# Side-chain swaps in a minibinder against a NIPSNAP domain-containing protein

The target is a NIPSNAP domain-containing protein from Pseudomonadota, or possibly one domain of it.

Target sequence: MIIARWYCQARFGHKQELLAKTREWWTTIGREIGQTDYTITTGSIGAAESVVAVDLRVADLATLSAQWDKLAERADHREWGKAIEPLVVSGSTRWEIYRVVE

Starting minibinder: SAGNYSREELLEMLWEVAEKVNRAAEELGKPQIVEALRGDFSEILSQLQNYGKSAAPRIYAAIQRLAEKFERVKAANQ

This is the structural model for those sequences.
């Protein structure tokens, strides 16, 4: 079991729109590619308020890779990427992988 | 690398490097080893999400450079 974390920082004044776009992706595209076990968070105590993060639980790297393979054919994923570009701080978007400790 | 590695194969290679980095940081008691490489791991992982077969040689080369950088960082912290 791993967690794949998608992380970014909202540009000033764009956090609510970014959160809406993030929620939209995960409830549509994410669901359709099998990424259903996720949690969306934003910064609070100890983290910058501008942070938006999504923790996705997946069984392993093979599963994650298979899910991501489904994105290459999706124009809606590419359009979503263009739509969020002006909402995020340039260079702040990243993925991280965590091992779940049982 | 003459072969075009799949996204899954490149992810497994990246994971293996991460295992070595984490082990070295624990054994040496030096978490700065992980911190020095965090950005490189995140950048390569982002490229792997946007993977296309034509990018495989470039991503593989990036993983090799990361492994080489790790050895330099480890040596500097021994």
């Amino acid at each position: 079991m791993i967690i794949a974390r998608w992380y970014c920082q909202a540009r000033f004044g764009h956090k609510q729109e970014l959160l809406a776009k993030t929620r939209e992706w995960w409830t549509t595209i994410g669901r359709e590619i099998g990424q259903t076990d996720y949690t969306i968070t934003t910064g609070s105590i100890g983290a910058a308020e501008s942070v938006v993060a999504v923790d996705l639980r997946v069984a392993d790297l093979a599963t994650l890779s298979a899910q991501w393979d489904k994105l290459a054919e999706r124009a809606d994923h590419r359009e979503w990427g263009k739509a969020i570009e002006p909402l995020v701080v340039s260079g702040s978007t990243r993925w991280e992988i965590y091992r779940v400790v049982e | 690398s003459a072969g075009n590695y799949s996204r899954e194969e490149l992810l497994e290679m990246l994971w293996e490097v991460a295992e070595k980095v984490n082990r070295a940081a624990e054994e040496l008691g030096k978490p700065q080893i992980v911190e020095a490489l965090r950005g490189d791991f995140s950048e390569i992982l982002s490229q792997l999400q946007n993977y296309g077969k034509s990018a495989a040689p470039r991503i593989y080369a990036a993983i090799q450079r990361l492994a080489e950088k790790f050895e330099r960082v480890k040596a500097a912290n021994q």

All structures and outcomes described here are predictions from a structural model, plausible but untested by experiment.

1. The first mutant swaps binder leucine 11 to glutamine and leucine 45 to valine. Leu11, in helix 1, rests on target Ser65, while Leu45, in helix 2, lies against target Trp68, Trp95, Glu96 and Ile97. The mutant is a poorer predicted binder than the starting design. It has no reliable pose, probably because nonpolar packing is lost, though either swap could be responsible.

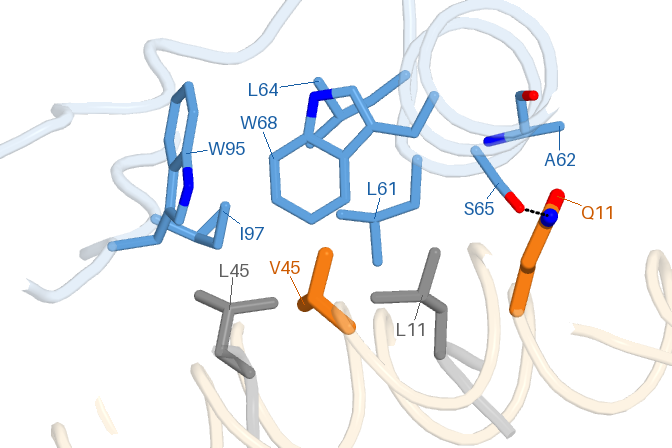
Leucine 11 to glutamine and leucine 45 to valine, with old side chains gray, new ones orange, and target residues, including Ser65, Trp68 and Trp95, blue. These views use one predicted model apiece and draw its polar contacts as dashes; the description keeps to bonds found in a majority of the models.

2. Serine 42 to asparagine alters a helix 2 residue that touches target Arg94. Predicted binding is about the same, and the starting design remains the running best. Asn42 keeps that contact, suggesting room for a slightly larger polar group, although binder Gln49 loses its hydrogen bond to target Trp95.

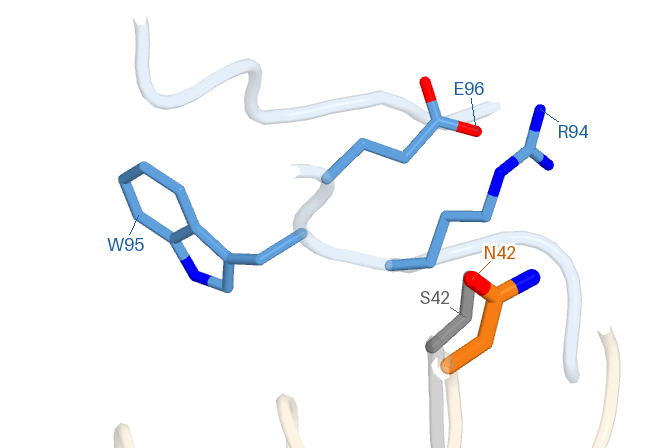
Serine 42 to asparagine, beside target Arg94, Trp95 and Glu96.

3. Helix 2 takes two swaps, leucine 48 to asparagine and glutamine 49 to aspartate. Leu48 only grazes target Trp68, whereas Gln49 sits against target Trp68 and Trp95 and hydrogen-bonds to the latter. This mutant is predicted to bind worse and cannot be placed with confidence. Short polar side chains may cover these aromatic rings poorly.

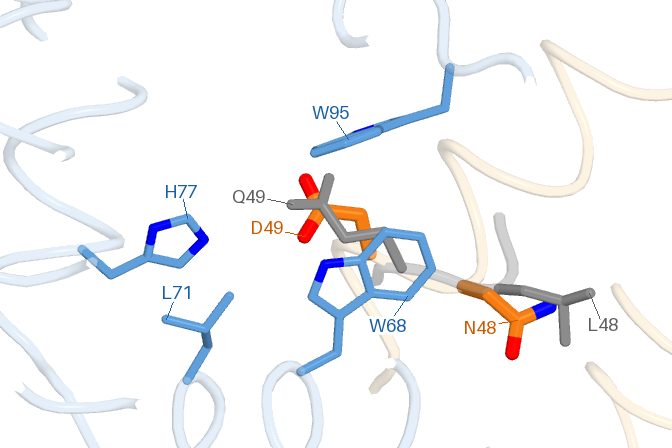
Leucine 48 to asparagine and glutamine 49 to aspartate, near target Trp68 and Trp95.

4. Arginine 7 to tyrosine replaces a helix 1 residue that contacts target Ser65 and Trp68, hydrogen-bonds to the Trp68 backbone and forms a salt bridge with target Asp69. The result is a poorer predicted binder. Its pose is uncertain, but a neutral ring cannot reproduce the charge pair, which is a likely cause.

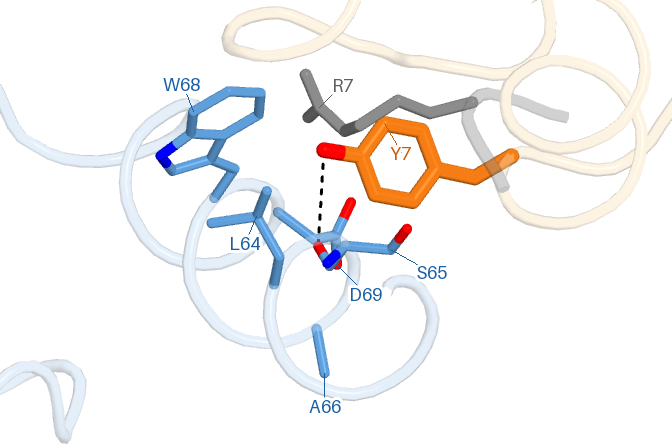
Arginine 7 to tyrosine, with target Ser65, Trp68 and Asp69.

5. Glutamine 49 to arginine is combined with tyrosine 51 to glycine. Gln49 meets target Trp68 and Trp95, while Tyr51, in a binder loop, has no persistent contact. The mutant is predicted to bind far better and becomes the running best. Arg49 touches both tryptophans and reaches target Leu71, and Gly51 brushes target Ala72. Binder Leu11 gains contact with target Trp68, and hydrogen bonds form from binder Ser42 to the target Trp95 backbone and from binder Asn50 to target His77. Those from binder residues 49 and 7, to target Trp95 and Trp68 respectively, disappear. Arginine's long chain may cover the aromatic patch better, or glycine may let the helix settle; the two effects cannot be separated.

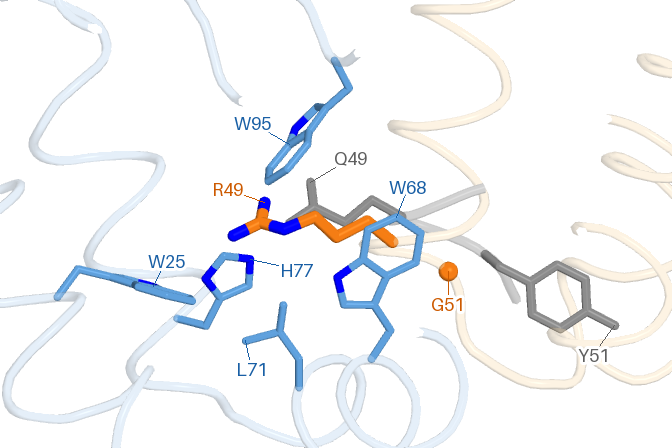
Glutamine 49 to arginine and tyrosine 51 to glycine, with target Trp68, Leu71, His77 and Trp95.

6. Glycine 3 to alanine adds a methyl group in the binder's N-terminal loop, at a position with no stable target contact. Predicted binding is essentially unchanged, and the swap is not kept. Ala3 likewise finds no partner.

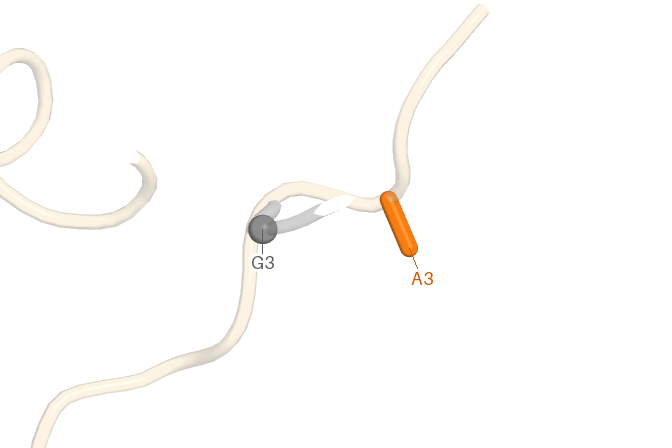
Glycine 3 to alanine, with the old binder laid onto the new pose.

7. Glutamate 19 to proline changes a helix 1 residue that forms a salt bridge with target Arg99. The mutant is a poorer predicted binder than the running best. Pro19 makes no lasting contact, and binder Leu11 shifts from target Ser65 and Trp68 to Leu61. Both the missing charge and proline's tendency to distort helices could contribute.

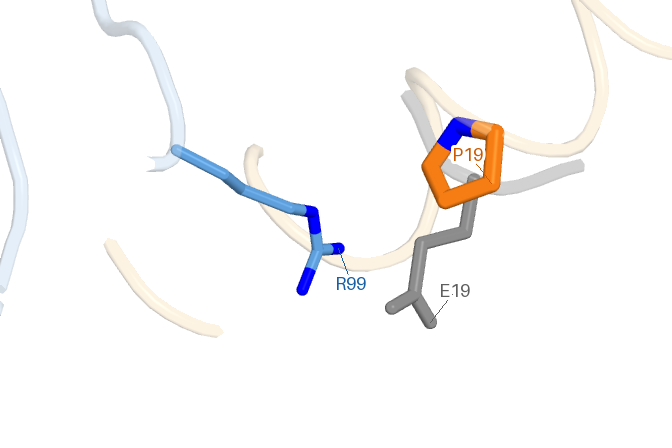
Glutamate 19 to proline, beside target Arg99.

8. This mutant pairs glutamate 8 to leucine with arginine 49 to methionine. Glu8, in helix 1, lies on target Ala62 and Ser65, and Arg49 on target Trp68, Leu71 and Trp95. It is predicted to bind about as well as the running best, which stays. Leu8 adds target Leu61, while Met49 holds the tryptophans but loses Leu71. Binder Leu48 gains target Trp68, and binder Trp15 leaves target Ile97. A gain at one position may offset a loss at the other.

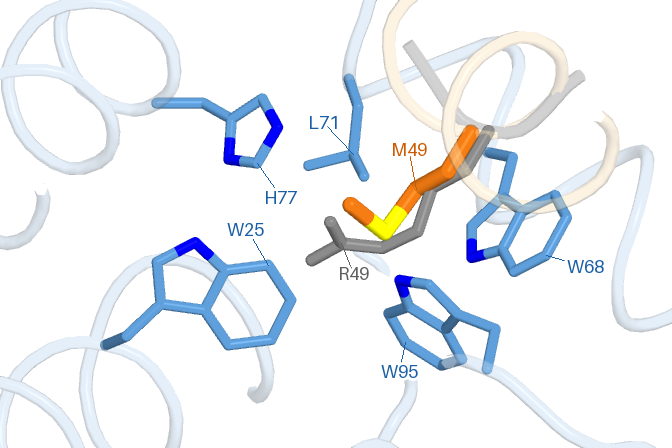
Arginine 49 to methionine, with target Trp68, Leu71 and Trp95.

9. Glycine 51 to proline alters the binder loop where it lightly meets target Ala72. The mutant is predicted to bind far worse, and no dependable pose emerges. Glycine allows backbone angles that proline's ring forbids, so the loop may need that freedom.

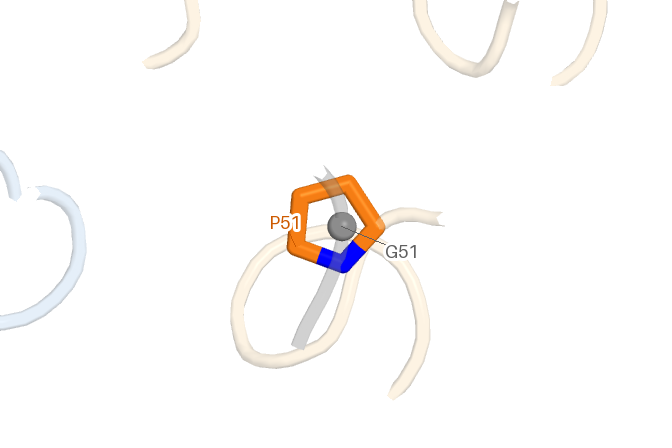
Glycine 51 to proline, with no target residue close enough to draw.

10. Arginine 38 to lysine accompanies arginine 49 to leucine in helix 2. Arg38 sits near the similarly charged target Arg94, and Arg49 spans target Trp68, Leu71 and Trp95. A far poorer predicted binder results, with no trustworthy placement. Branched leucine may lack the reach for this patch, although the lysine could share the blame.

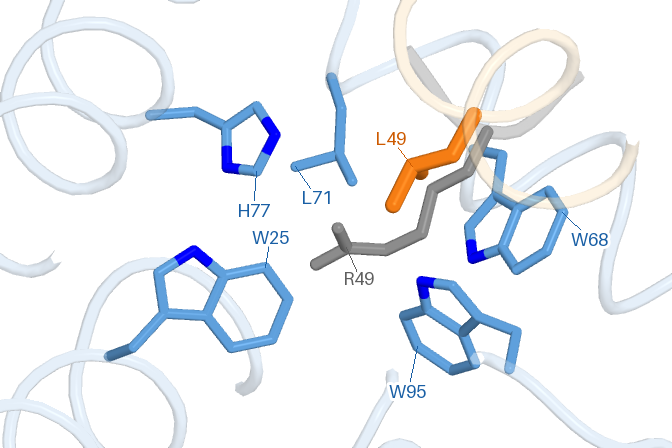
Arginine 49 to leucine, near target Trp68, Leu71 and Trp95.

11. Arginine 7 to glutamine puts a neutral amide where the binder touches target Ser65 and Trp68 and pairs with Asp69. This mutant is predicted to bind worse. Gln7 touches all three, but a hydrogen bond to the Asp69 backbone replaces the salt bridge. Nearby packing rearranges, and binder Glu8 loses its backbone hydrogen bond to target Ser65. Together with the tyrosine swap, this suggests that the positive charge matters.

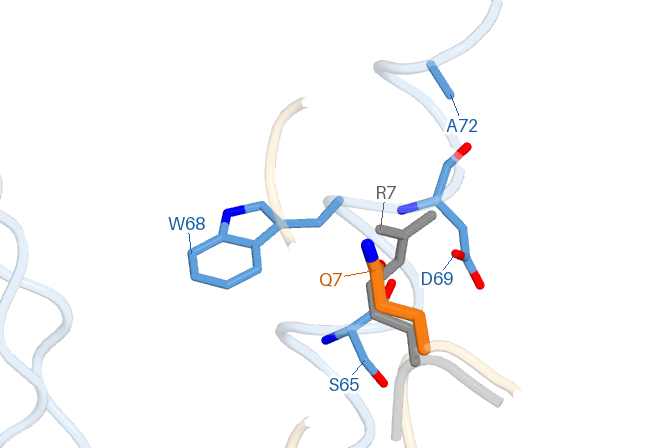
Arginine 7 to glutamine, with target Ser65, Trp68 and Asp69.

12. Glutamate 26 to aspartate shortens a helix 1 side chain that has no regular contact with the target. The mutant is a better predicted binder and is carried forward. Asp26 also stays unengaged, and binder Trp15 loses target Ile97, so the contacts do not explain the gain.

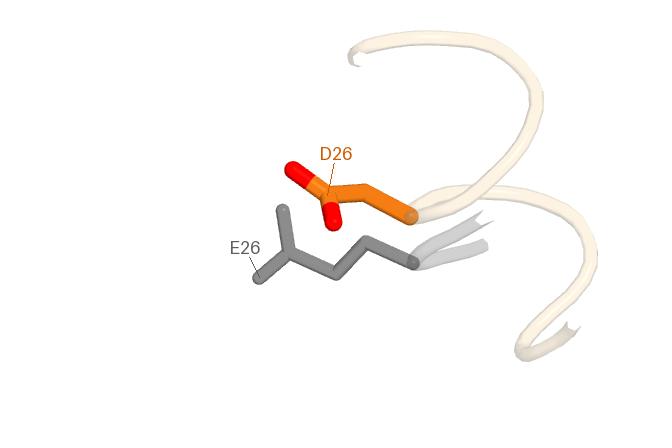
Glutamate 26 to aspartate, with no target residue near enough to show.

13. Glycine 3 to alanine, still without a target partner, is now made alongside binder Asp26. The mutant is neither a better nor a poorer predicted binder, so glycine stays. The added methyl group makes no steady contact.

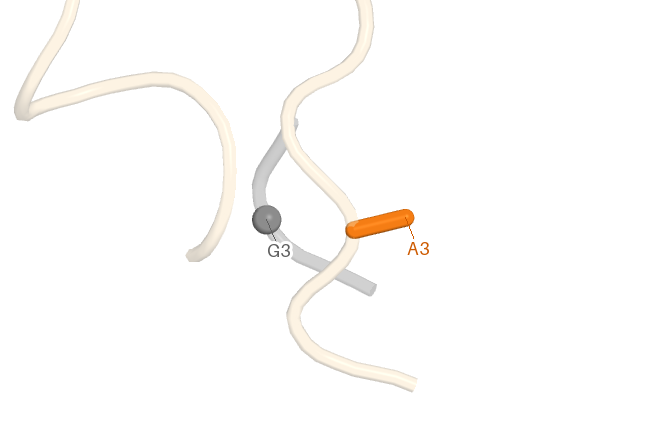
Glycine 3 to alanine, with the previous binder superimposed on the new pose.

14. Serine 42 to tyrosine enlarges a residue that touches target Arg94 and hydrogen-bonds to the target Trp95 backbone. The mutant is predicted to bind worse. Tyr42 contacts and hydrogen-bonds to target Arg94 and Glu96, but the Trp95 bond is gone, as is that between binder Asn50 and target His77. A small residue probably lets helix 2 sit closer to the target strand.

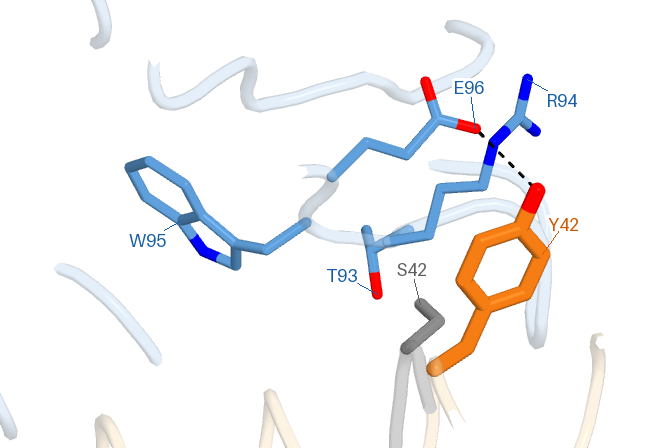
Serine 42 to tyrosine, beside target Arg94, Trp95 and Glu96.

15. Glutamine 47 to leucine changes a helix 2 residue with no consistent target contact. Predicted binding holds level, and the running best stands. Leu47 also makes none, so its nonpolar surface presumably has nothing on the target to cover.

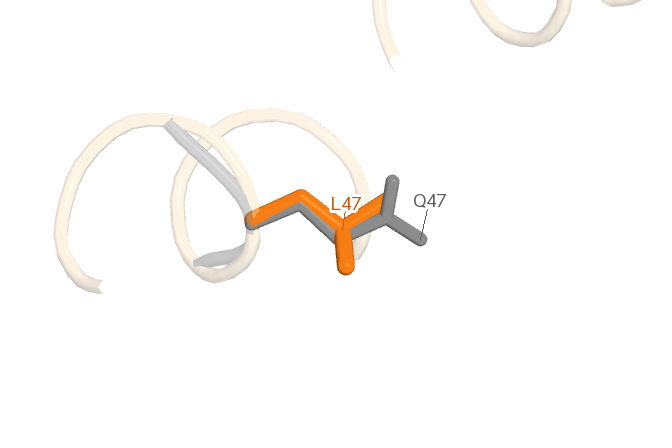
Glutamine 47 to leucine, with no target residue within drawing range.

16. Glutamate 8 to leucine is now made alone. Glu8 rests on target Ala62 and Ser65, with a backbone hydrogen bond to Ser65. This is a better predicted binder and becomes the running best. Leu8 preserves those interactions and adds target Leu61, probably burying more nonpolar surface. In hindsight, methionine 49 may have cancelled this benefit in mutant 8, though that design also differs at position 26.

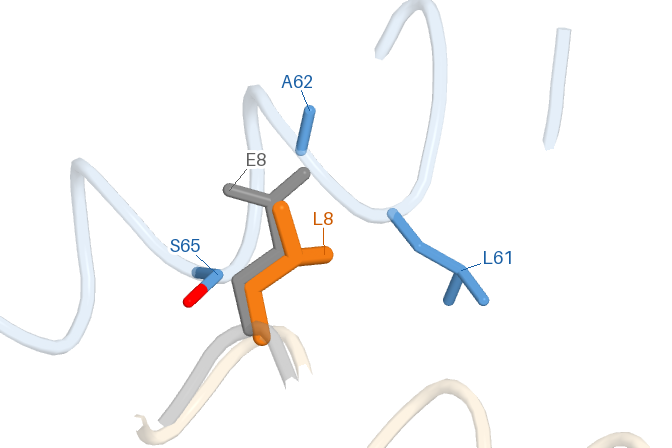
Glutamate 8 to leucine, with target Leu61, Ala62 and Ser65.

17. Glycine 3 to alanine, at the same unengaged loop position, is made in the binder carrying Leu8. It is predicted to bind about equally well and is not retained. Ala3 again forms no lasting contact.

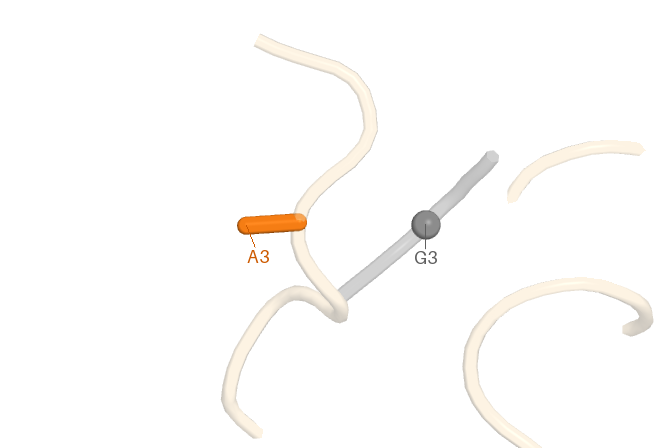
Glycine 3 to alanine, with the earlier binder overlaid on the new pose.

18. Leucine 8 to valine comes with arginine 49 to tyrosine. Leu8 covers target Leu61, Ala62 and Ser65, and Arg49 covers target Trp68, Leu71 and Trp95. The mutant is a far poorer predicted binder. Val8 no longer reaches Leu61, while Tyr49 keeps arginine's partners. Binder Arg7, Leu11 and Ser42 lose packing against target Asp69, Trp68 and Arg94, respectively, although binder Trp15 and Leu45 gain some. Either the shorter valine or the rigid ring may unsettle the fit.

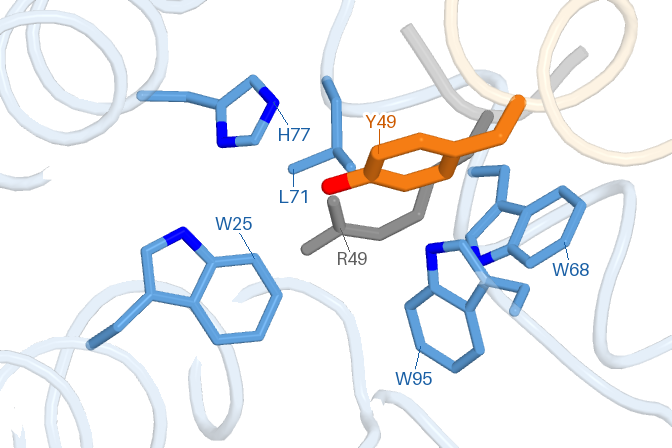
Arginine 49 to tyrosine, with target Trp68, Leu71 and Trp95.

19. Serine 42 to tryptophan is paired with arginine 49 to isoleucine. Ser42 engages target Arg94 and the Trp95 backbone, while Arg49 lies across target Trp68, Leu71 and Trp95. This mutant is predicted to bind far worse. Trp42 hydrogen-bonds to target Glu96 instead of Trp95, Ile49 misses Leu71, and binder Asn50 loses its bond to target His77. The resemblance to mutant 14 suggests excess bulk at position 42, possibly compounded by isoleucine's shorter reach.

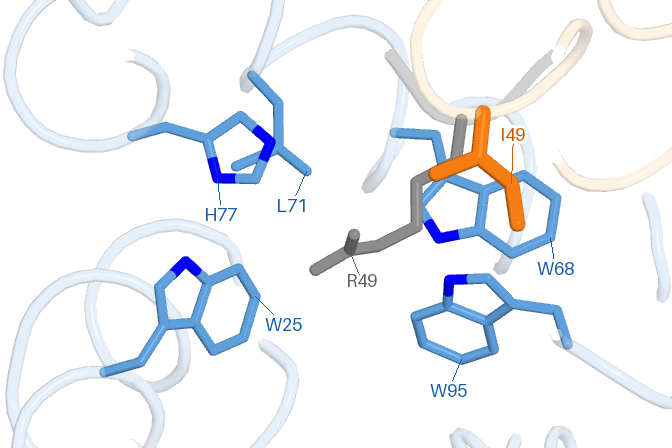
Arginine 49 to isoleucine, near target Trp68, Leu71, His77 and Trp95.

The overall best is mutant 16, a far better predicted binder than the starting design, with a confidently modelled interface. It carries glutamate 8 to leucine, glutamate 26 to aspartate, glutamine 49 to arginine and tyrosine 51 to glycine.

Final sequence: SAGNYSRLELLEMLWEVAEKVNRAADELGKPQIVEALRGDFSEILSQLRNGGKSAAPRIYAAIQRLAEKFERVKAANQ

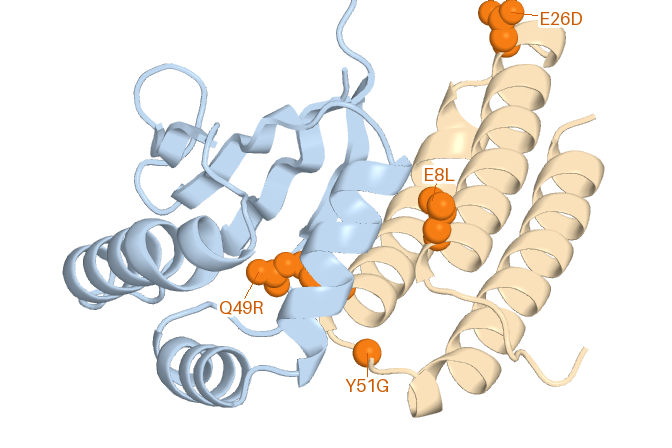
The final complex, with the target pale blue, the binder pale orange and the side chains that differ from the start as orange spheres.

On binder helix 1, the predictions favor a positive charge at position 7, opposite target Asp69, and a nonpolar side chain at position 8 long enough to reach target Leu61. Binder Leu11 and Trp15 extend this packing over target Ser65, Trp68 and Leu61. Aspartate is favored at binder position 26, for no evident structural reason.

On helix 2, they favor a small polar residue at position 42 that can bond to the target Trp95 backbone, with leucine at 45 against target Trp95, Glu96 and Ile97. Binder Arg49, spanning target Trp68, Leu71 and Trp95, is favored together with a flexible Gly51, a combination in which binder Asn50 bonds to target His77.

The predictions argue against neutralizing binder position 7, placing a large aromatic residue at 42, or introducing proline at 19 or 51. Aspartate, branched or aromatic residues at 49 also look unfavorable, as do glutamine at 11 and valine at 8 or 45, though each appears only alongside another swap. The swaps at binder positions 3 and 47 offer no predicted benefit.